# Mutating a nanobody against a bacterial RES domain-containing protein

The target is a bacterial RES domain-containing protein: MRTAWRIATDTPTYTADDPSGTGARITGGRWNRKGTPMVYAASSIALACLETLVHIGAGGLPLNRYLVRIDIPDDVWEAAGRLTAATAPIGWDAVPAGKVSLDAGEDWVAAGRSALLLVPSIVVPEEWNVLVNPAHAEAGRLGWGKVRRWVYDARYGGM

The binder starts as this nanobody, numbered sequentially rather than by an antibody scheme: QVQLQESGGGLVQAGGSLRLSCAASGRINSSFIFGWFRQAPGTEREFVAAILWSSGGTYYADSVKGRFTISIDKAKNTVYLQMNSLKPEDTAVYYCAAIDLSGRYGVKIYWGQGTQVTVSS

Structure prediction before any mutation:
């Protein structure tokens, strides 16, 4: 059993641990255009946190975020597609995200090759983000759960 | 409990360099992230750079990418920010932060006192 992680928000229409990929379907992301469901996760809690650090220190921190655990059967993990920084198409790391990474993610989803695609993290390219295709037949074998609230609590630091 | 002590701030000409240090005391574990934030007068505190204690993975704000480098020396429990090609808009108080991910009820953030960096034209 392998584990991936996300830091996500409850909304009026879906919860932080929603497996459907509705959030990314609405907004798009680096690897999906609007309209394509996808779930974005990180290979570690620290990586997930690092990817959200722009919000630390600002007033008005979100109160409805959670650390979400995704439990992955070993055979689903071993069947994952894999891109490394060396094998990913040139331009995958563009800011803002460009055609190259969008096409790669869209093609993977459309082809239905695997439930997971491991891609380089834009933040730490030597580590993986874990993409989930919720429409894939094996996606139903993933376990999803909120582990705890994700609150940046500076009031207690350094006491 | 973790305490942080910044040093290395000062006055520098545009185009110059400074190296900030953040000495951490107390127990550090593999779940810590260290970061630098900055705050200019009349603005909100903003993220500058971060590093994972365990793996050394780094992340930078777009405004400093390519100019600043965060690094760690685990033997000294010290985090550094090498700031090159400084611009007047880099003028701010720079704060070290230690972010402990191991808490059951939340993510604890420890802040240093800040060190002033002033970049003159």

All structures here, and all gains, losses and ties in affinity, are computed estimates rather than measurements.

## Step 1: I99M

With I99M in CDR3, predicted affinity decreases relative to the starting design, which remains our reference. The isoleucine only grazes target L53 and I56, and the methionine variant cannot be placed reliably on the target. A longer, unbranched side chain may fit less well at the base of the loop, but there are no trustworthy new contacts to check that against.

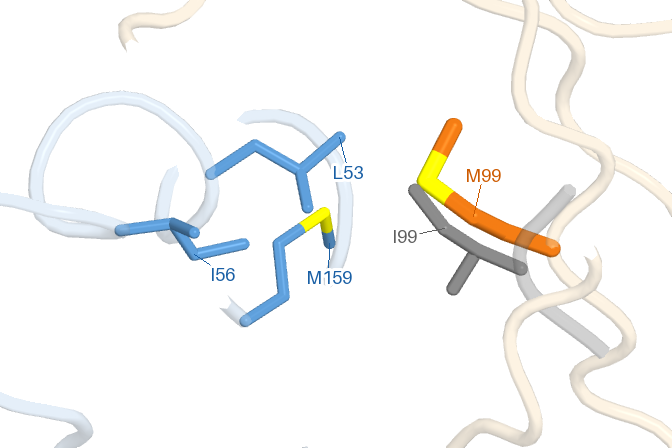
I99M beside target L53, I56 and M159, with the old side chain in gray, the new one in orange and target residues in blue. The close-ups each come from a single predicted structure, whose polar contacts are dashed; the description keeps to bonds found in a majority of the models.

## Step 2: L101P

The CDR3 mutation L101P gives a large increase in predicted affinity and becomes the reference. Leucine lies against target I45, A46, C49 and W150, with a backbone hydrogen bond to R148. Proline keeps all of this except the A46 contact. Elsewhere, binder Y110 meets target Y156, while framework F37 and F47 let go of target I56, L53 and V54. Since proline adds no contact of its own, I suspect its ring helps by holding the loop in a suitable shape.

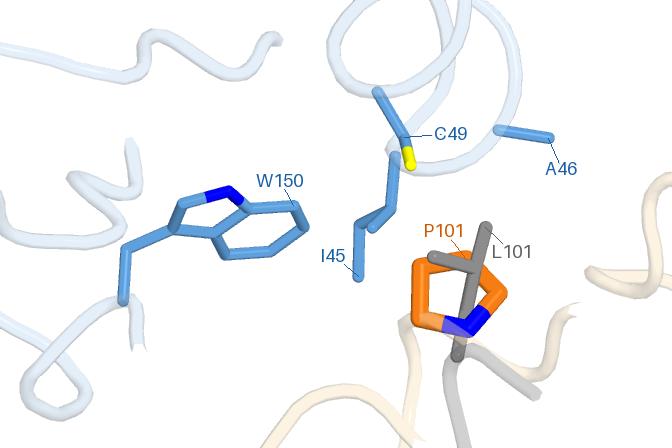
L101P with target I45, A46, C49 and W150.

## Step 3: Y105T

Predicted affinity is essentially unchanged by Y105T, and the mutation is not kept. Tyrosine and threonine both merely brush target V151, so the aromatic ring at this CDR3 position seems to contribute little.

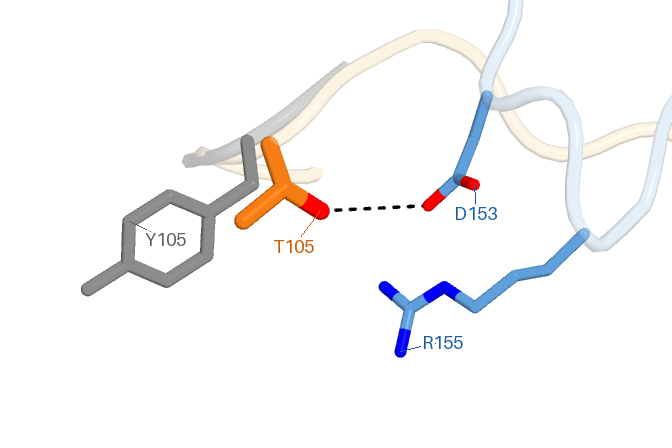
Y105T near target D153 and R155.

## Step 4: R104W

R104W decreases predicted affinity, so arginine stays. Neither residue has more than marginal contact with target R148, but the variant loses the packing of binder Y110 against target Y156. The bulky indole apparently finds no surface to cover and may disturb the rest of CDR3.

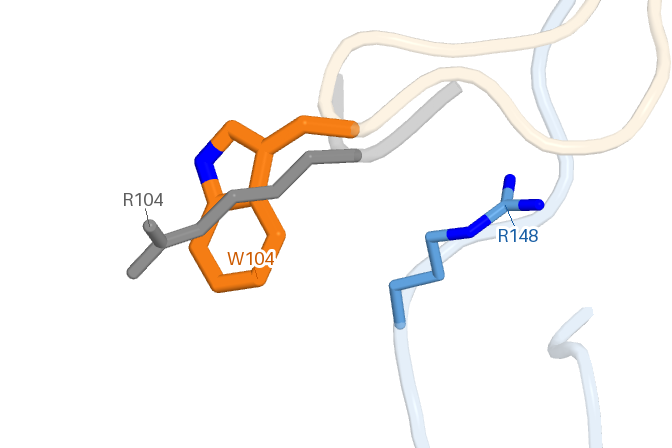
R104W beside target R148.

## Step 5: G103D

When G103D is introduced into CDR3, predicted affinity decreases and the reference stands. The backbone hydrogen bond to target R148 survives. Binder F47 and Y110 even gain contacts with target V54 and G157, respectively, and binder I109 forms a main-chain hydrogen bond with target D153. The contacts do not explain the decrease; perhaps the loop prefers a backbone geometry that comes easily to glycine.

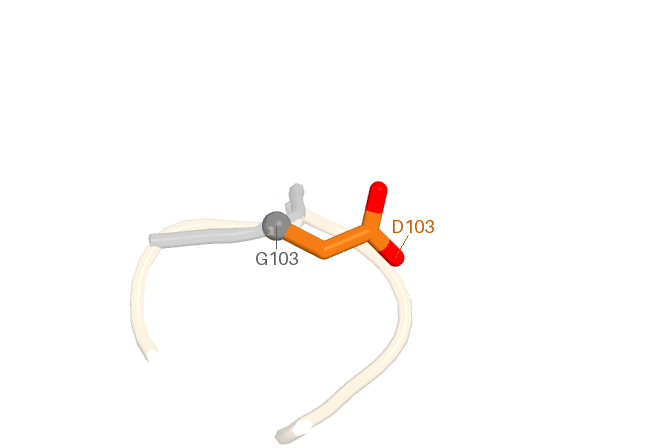
G103D, with no target residue close enough to be drawn.

## Step 6: K108G

K108G causes a large decrease in predicted affinity and is dropped. Lysine rests against target Y156, whereas glycine scarcely reaches that residue or D153. New contacts from binder F37 and W111 to target I56 do not compensate. The likely cost is twofold: the tyrosine loses the lysine's hydrocarbon stem as a packing partner, and CDR3 becomes more flexible.

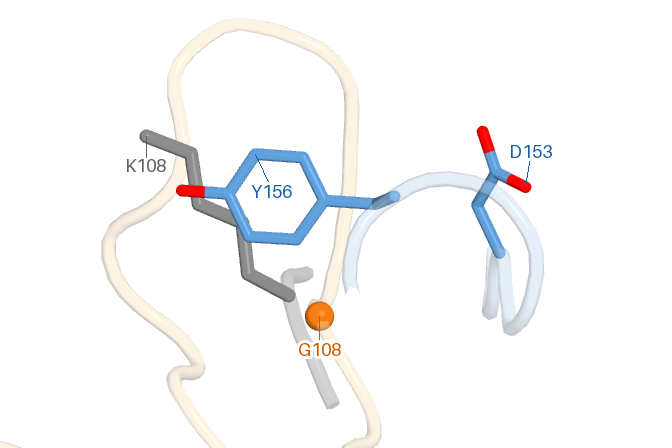
K108G with target D153 and Y156.

## Step 7: P101Y

Predicted affinity decreases with P101Y, so proline is retained. Tyrosine keeps the proline's contacts and adds target A46, and framework F37 and F47 regain their original partners. However, binder I33 loses target A46, and binder S55 loses its hydrogen bond to target E127. The pattern resembles the one with leucine, which supports the idea that proline sets a more favorable loop shape.

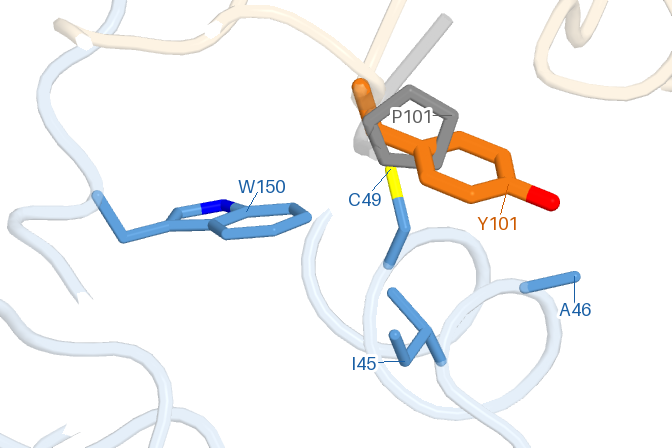
P101Y among target I45, A46, C49 and W150.

## Step 8: V107S

A large decrease in predicted affinity follows V107S, and valine stays. This CDR3 residue packs against target W150 and Y152 while its backbone hydrogen-bonds to those of V151 and D153. The serine variant yields no dependable model of the complex. A small hydroxyl side chain is a poor partner for two aromatic rings, and losing that packing plausibly weakens the backbone pairing too.

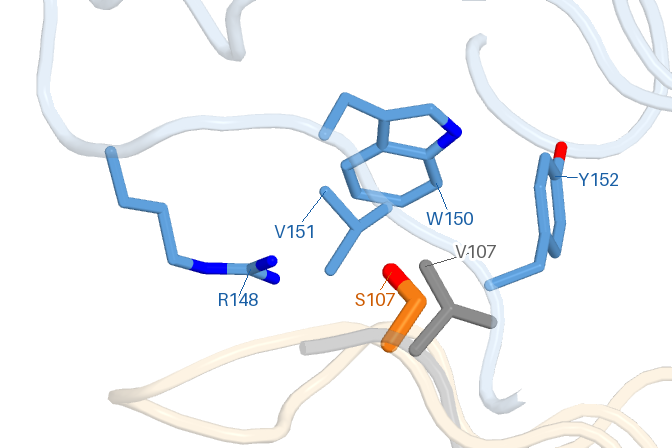
V107S with target R148, W150, V151 and Y152.

## Step 9: Y59V

In CDR2, Y59V decreases predicted affinity and is not carried forward. Tyrosine contacts target V54 and V123. Valine keeps both and adds target L50, while binder F47 picks up target V54. Nothing in these contacts accounts for the loss, although valine's branching next to the backbone could be awkward here.

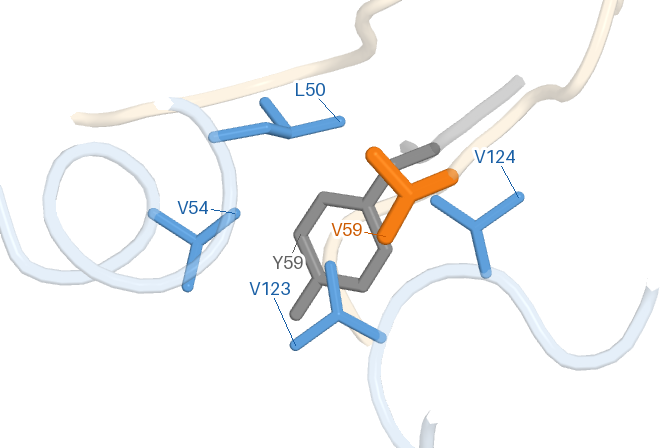
Y59V with target L50, V54, V123 and V124.

## Step 10: S102Y

S102Y sharply decreases predicted affinity, leaving the reference as it is. Serine only skims target R148, and with tyrosine the binder's placement becomes uncertain. Its CDR3 neighbors, P101 and G103, both make backbone hydrogen bonds to that arginine, so there may be no room for a large ring between them.

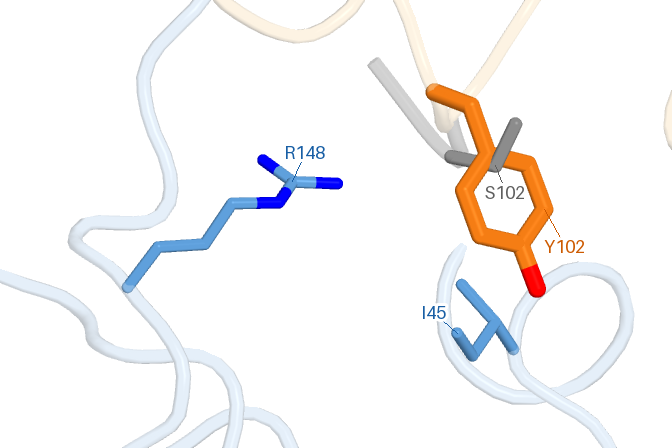
S102Y near target I45 and R148.

## Step 11: I109R

Predicted affinity increases with I109R, which joins L101P in the reference. Before the mutation, this CDR3 position offers a main-chain hydrogen bond to target G157. Arginine bonds to the backbone of target Y156 instead and packs against Y152, G158 and M159. Binder W111 also gains a hydrogen bond to the backbone of target G158. No salt bridge appears, so the benefit probably comes from a longer side chain engaging the target's C-terminal tail.

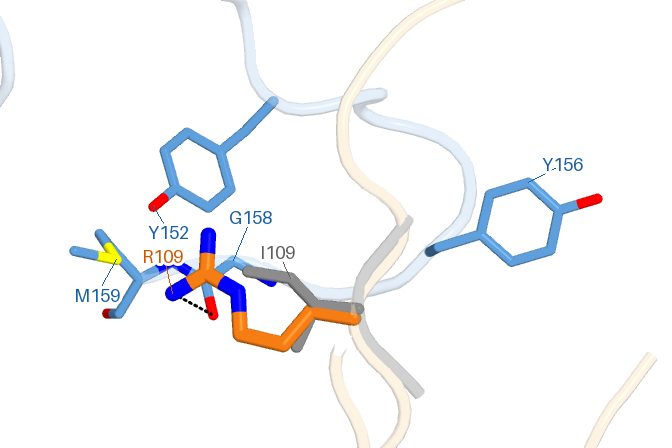
I109R with target Y152, Y156, G158 and M159.

## Step 12: R109F

R109F leaves predicted affinity about level, and arginine is kept. Phenylalanine retains target Y152 and packs against L53 and Y156 in place of G158 and M159. The main-chain hydrogen bond goes, as does the packing of binder K108 and Y110 against target Y156. The trade appears even, suggesting that size matters more here than charge.

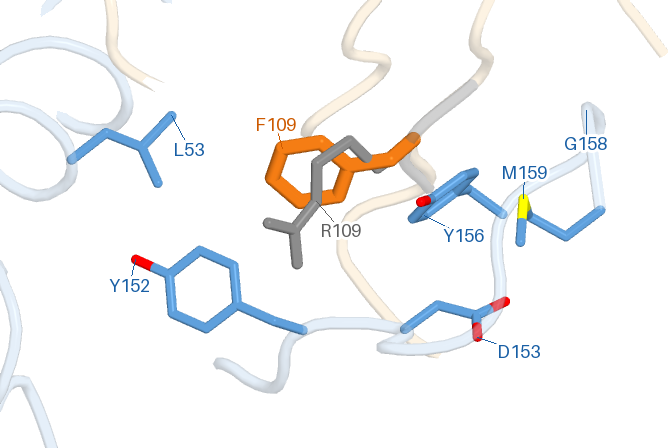
R109F with target L53, Y152, D153, Y156, G158 and M159.

## Step 13: S31D

The CDR1 mutation S31D increases predicted affinity and is added to the reference. Serine lightly touches target A46, and aspartate is just as peripheral against I45 and A46. The clearer changes lie elsewhere: framework R45 and Y95 now pack against target M159, while binder W111 loses its hydrogen bond to target G158. Aspartate may subtly change how the nanobody sits, but its own contacts offer little explanation.

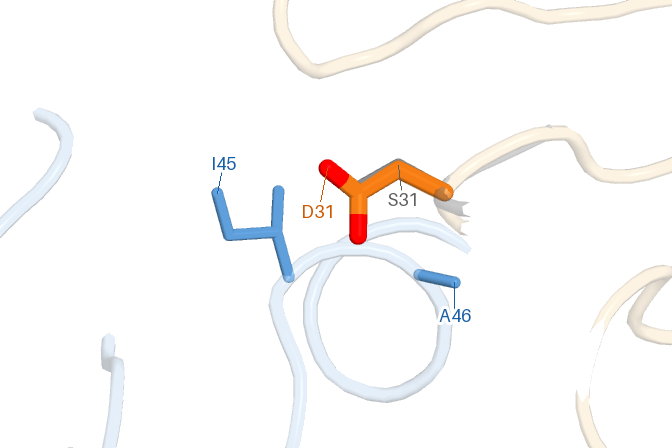
S31D beside target I45 and A46.

## Step 14: G106H

With G106H, predicted affinity decreases, so glycine remains. Histidine turns glancing contacts with target V151 and D153 into real packing, and binder I99 gains target L53. Against that, binder A50 leaves target L50, and binder R109 loses the main-chain hydrogen bond that it makes to target G157 in the current reference. Filling this space seems to shift CDR3 at the expense of better interactions.

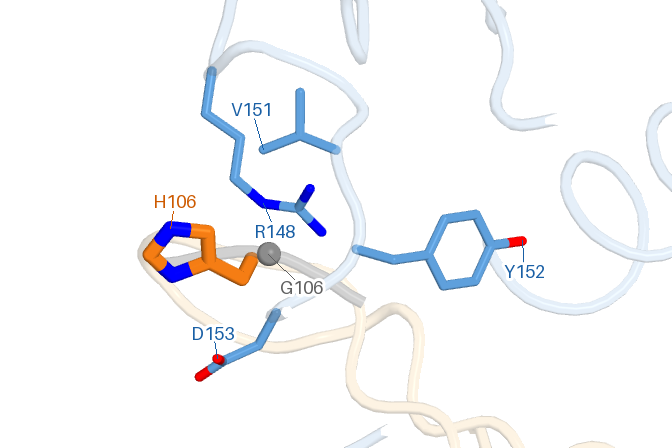
G106H with target R148, V151, Y152 and D153.

## Step 15: Y59A

Y59A makes no appreciable difference to predicted affinity and is not adopted. Alanine keeps target V123 and exchanges V54 for L50. Meanwhile binder F47 contacts target L50 and V54, and binder I99 reaches target L53, perhaps making up for the missing ring. Since alanine is tolerated, the decrease with valine cannot simply reflect lost bulk.

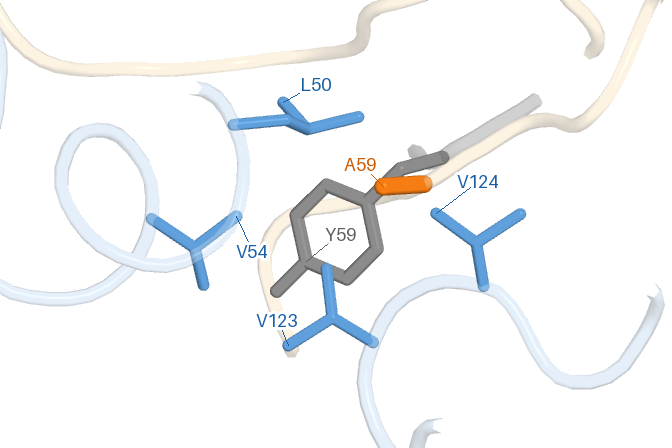
Y59A with target L50, V54, V123 and V124.

## Step 16: I33M

Predicted affinity decreases steeply with I33M, and the mutation is discarded. In CDR1, isoleucine sits on the helical surface formed by target A46, C49 and L50. The methionine variant has no reliable docking arrangement. Both residues are hydrophobic, so I infer that this surface needs the compact, branched shape of isoleucine.

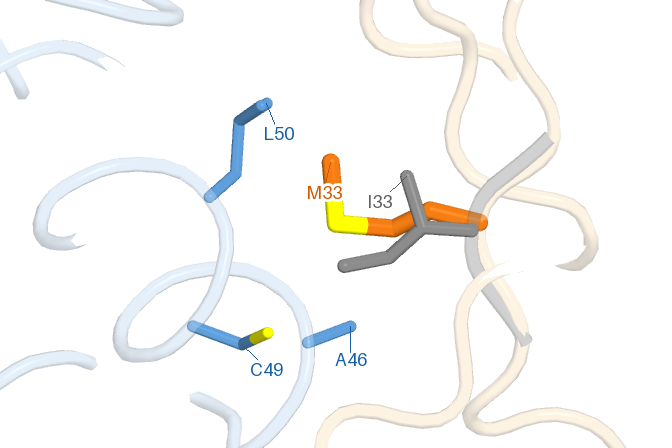
I33M laid onto the reference's pose, with target A46, C49 and L50.

## Step 17: D31G

D31G produces a large decrease in predicted affinity, so aspartate is retained. Locally, only a faint contact with target I45 disappears, but binder A50 also loses target L50 and binder Y95 loses target M159. Aspartate does better than serine and much better than glycine, which would fit a role in organizing CDR1.

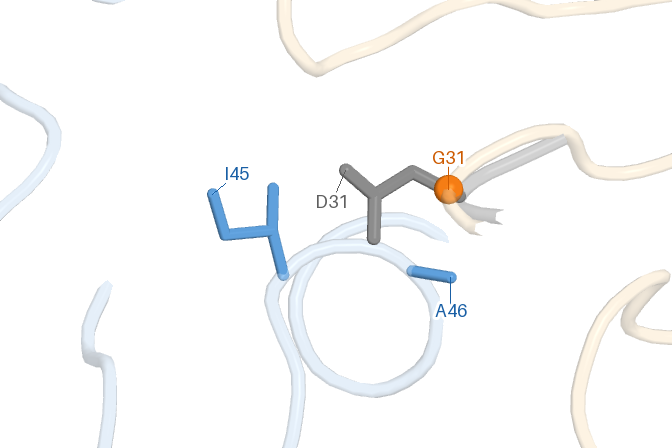
D31G beside target I45 and A46.

## Step 18: S102A

S102A decreases predicted affinity and is set aside. Alanine keeps the slight contact with target R148 and brushes I45, while framework R45 and Y95 both lose target M159. As tyrosine also does worse than serine, a small polar side chain may help maintain this part of CDR3.

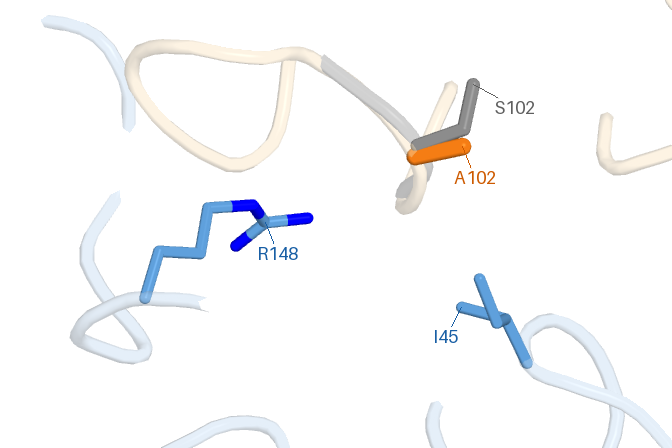
S102A near target I45 and R148.

## The design with S31D/L101P/I109R

The best design carries S31D/L101P/I109R, with a large increase in predicted affinity over the start and a confidently modelled interface: QVQLQESGGGLVQAGGSLRLSCAASGRINSDFIFGWFRQAPGTEREFVAAILWSSGGTYYADSVKGRFTISIDKAKNTVYLQMNSLKPEDTAVYYCAAIDPSGRYGVKRYWGQGTQVTVSS

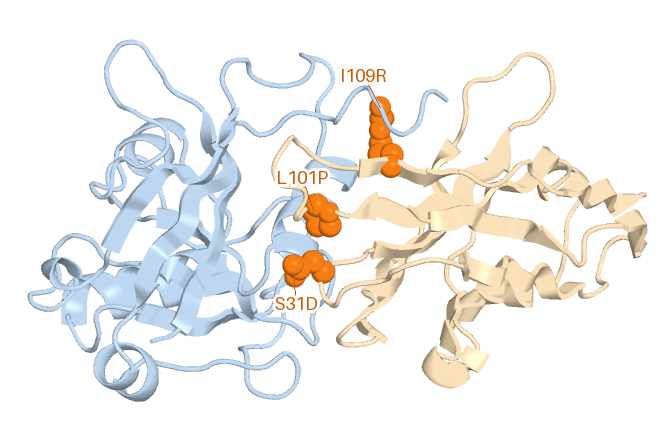
The whole final complex, with the target in pale blue, the binder in pale orange and the side chains changed by S31D/L101P/I109R as orange spheres.

## What this target wants from a binder

The predictions favor closely fitted nonpolar side chains against the target's helical surface from I45 to V54. Binder I33 and P101 are central, with A50, L52 and Y59 extending the patch and S55 hydrogen-bonding to target E127. Binder position 59 tolerates alanine, though valine does worse.

Along the target's C-terminal stretch, they favor backbone hydrogen bonds supported by packing. Binder P101 and G103 hold target R148, hydrophobic V107 lies against target W150 and Y152, and binder K108 and Y110 both meet target Y156. Binder position 109 suits a large residue, arginine or phenylalanine, while framework R45, Y95 and W111 gather around target M159.

The models also favor binder D31, S102, R104 and G106, although these hardly touch the target. In the binder, they argue against replacing the glycines at 103 and 106, introducing glycine at 31 or 108, making 107 small and polar, adding an aromatic ring at 101, 102 or 104, and exchanging isoleucine for methionine at 33 or 99. Extra contacts alone are a poor guide to predicted affinity here, and preserving the shape of the loops appears to matter at least as much.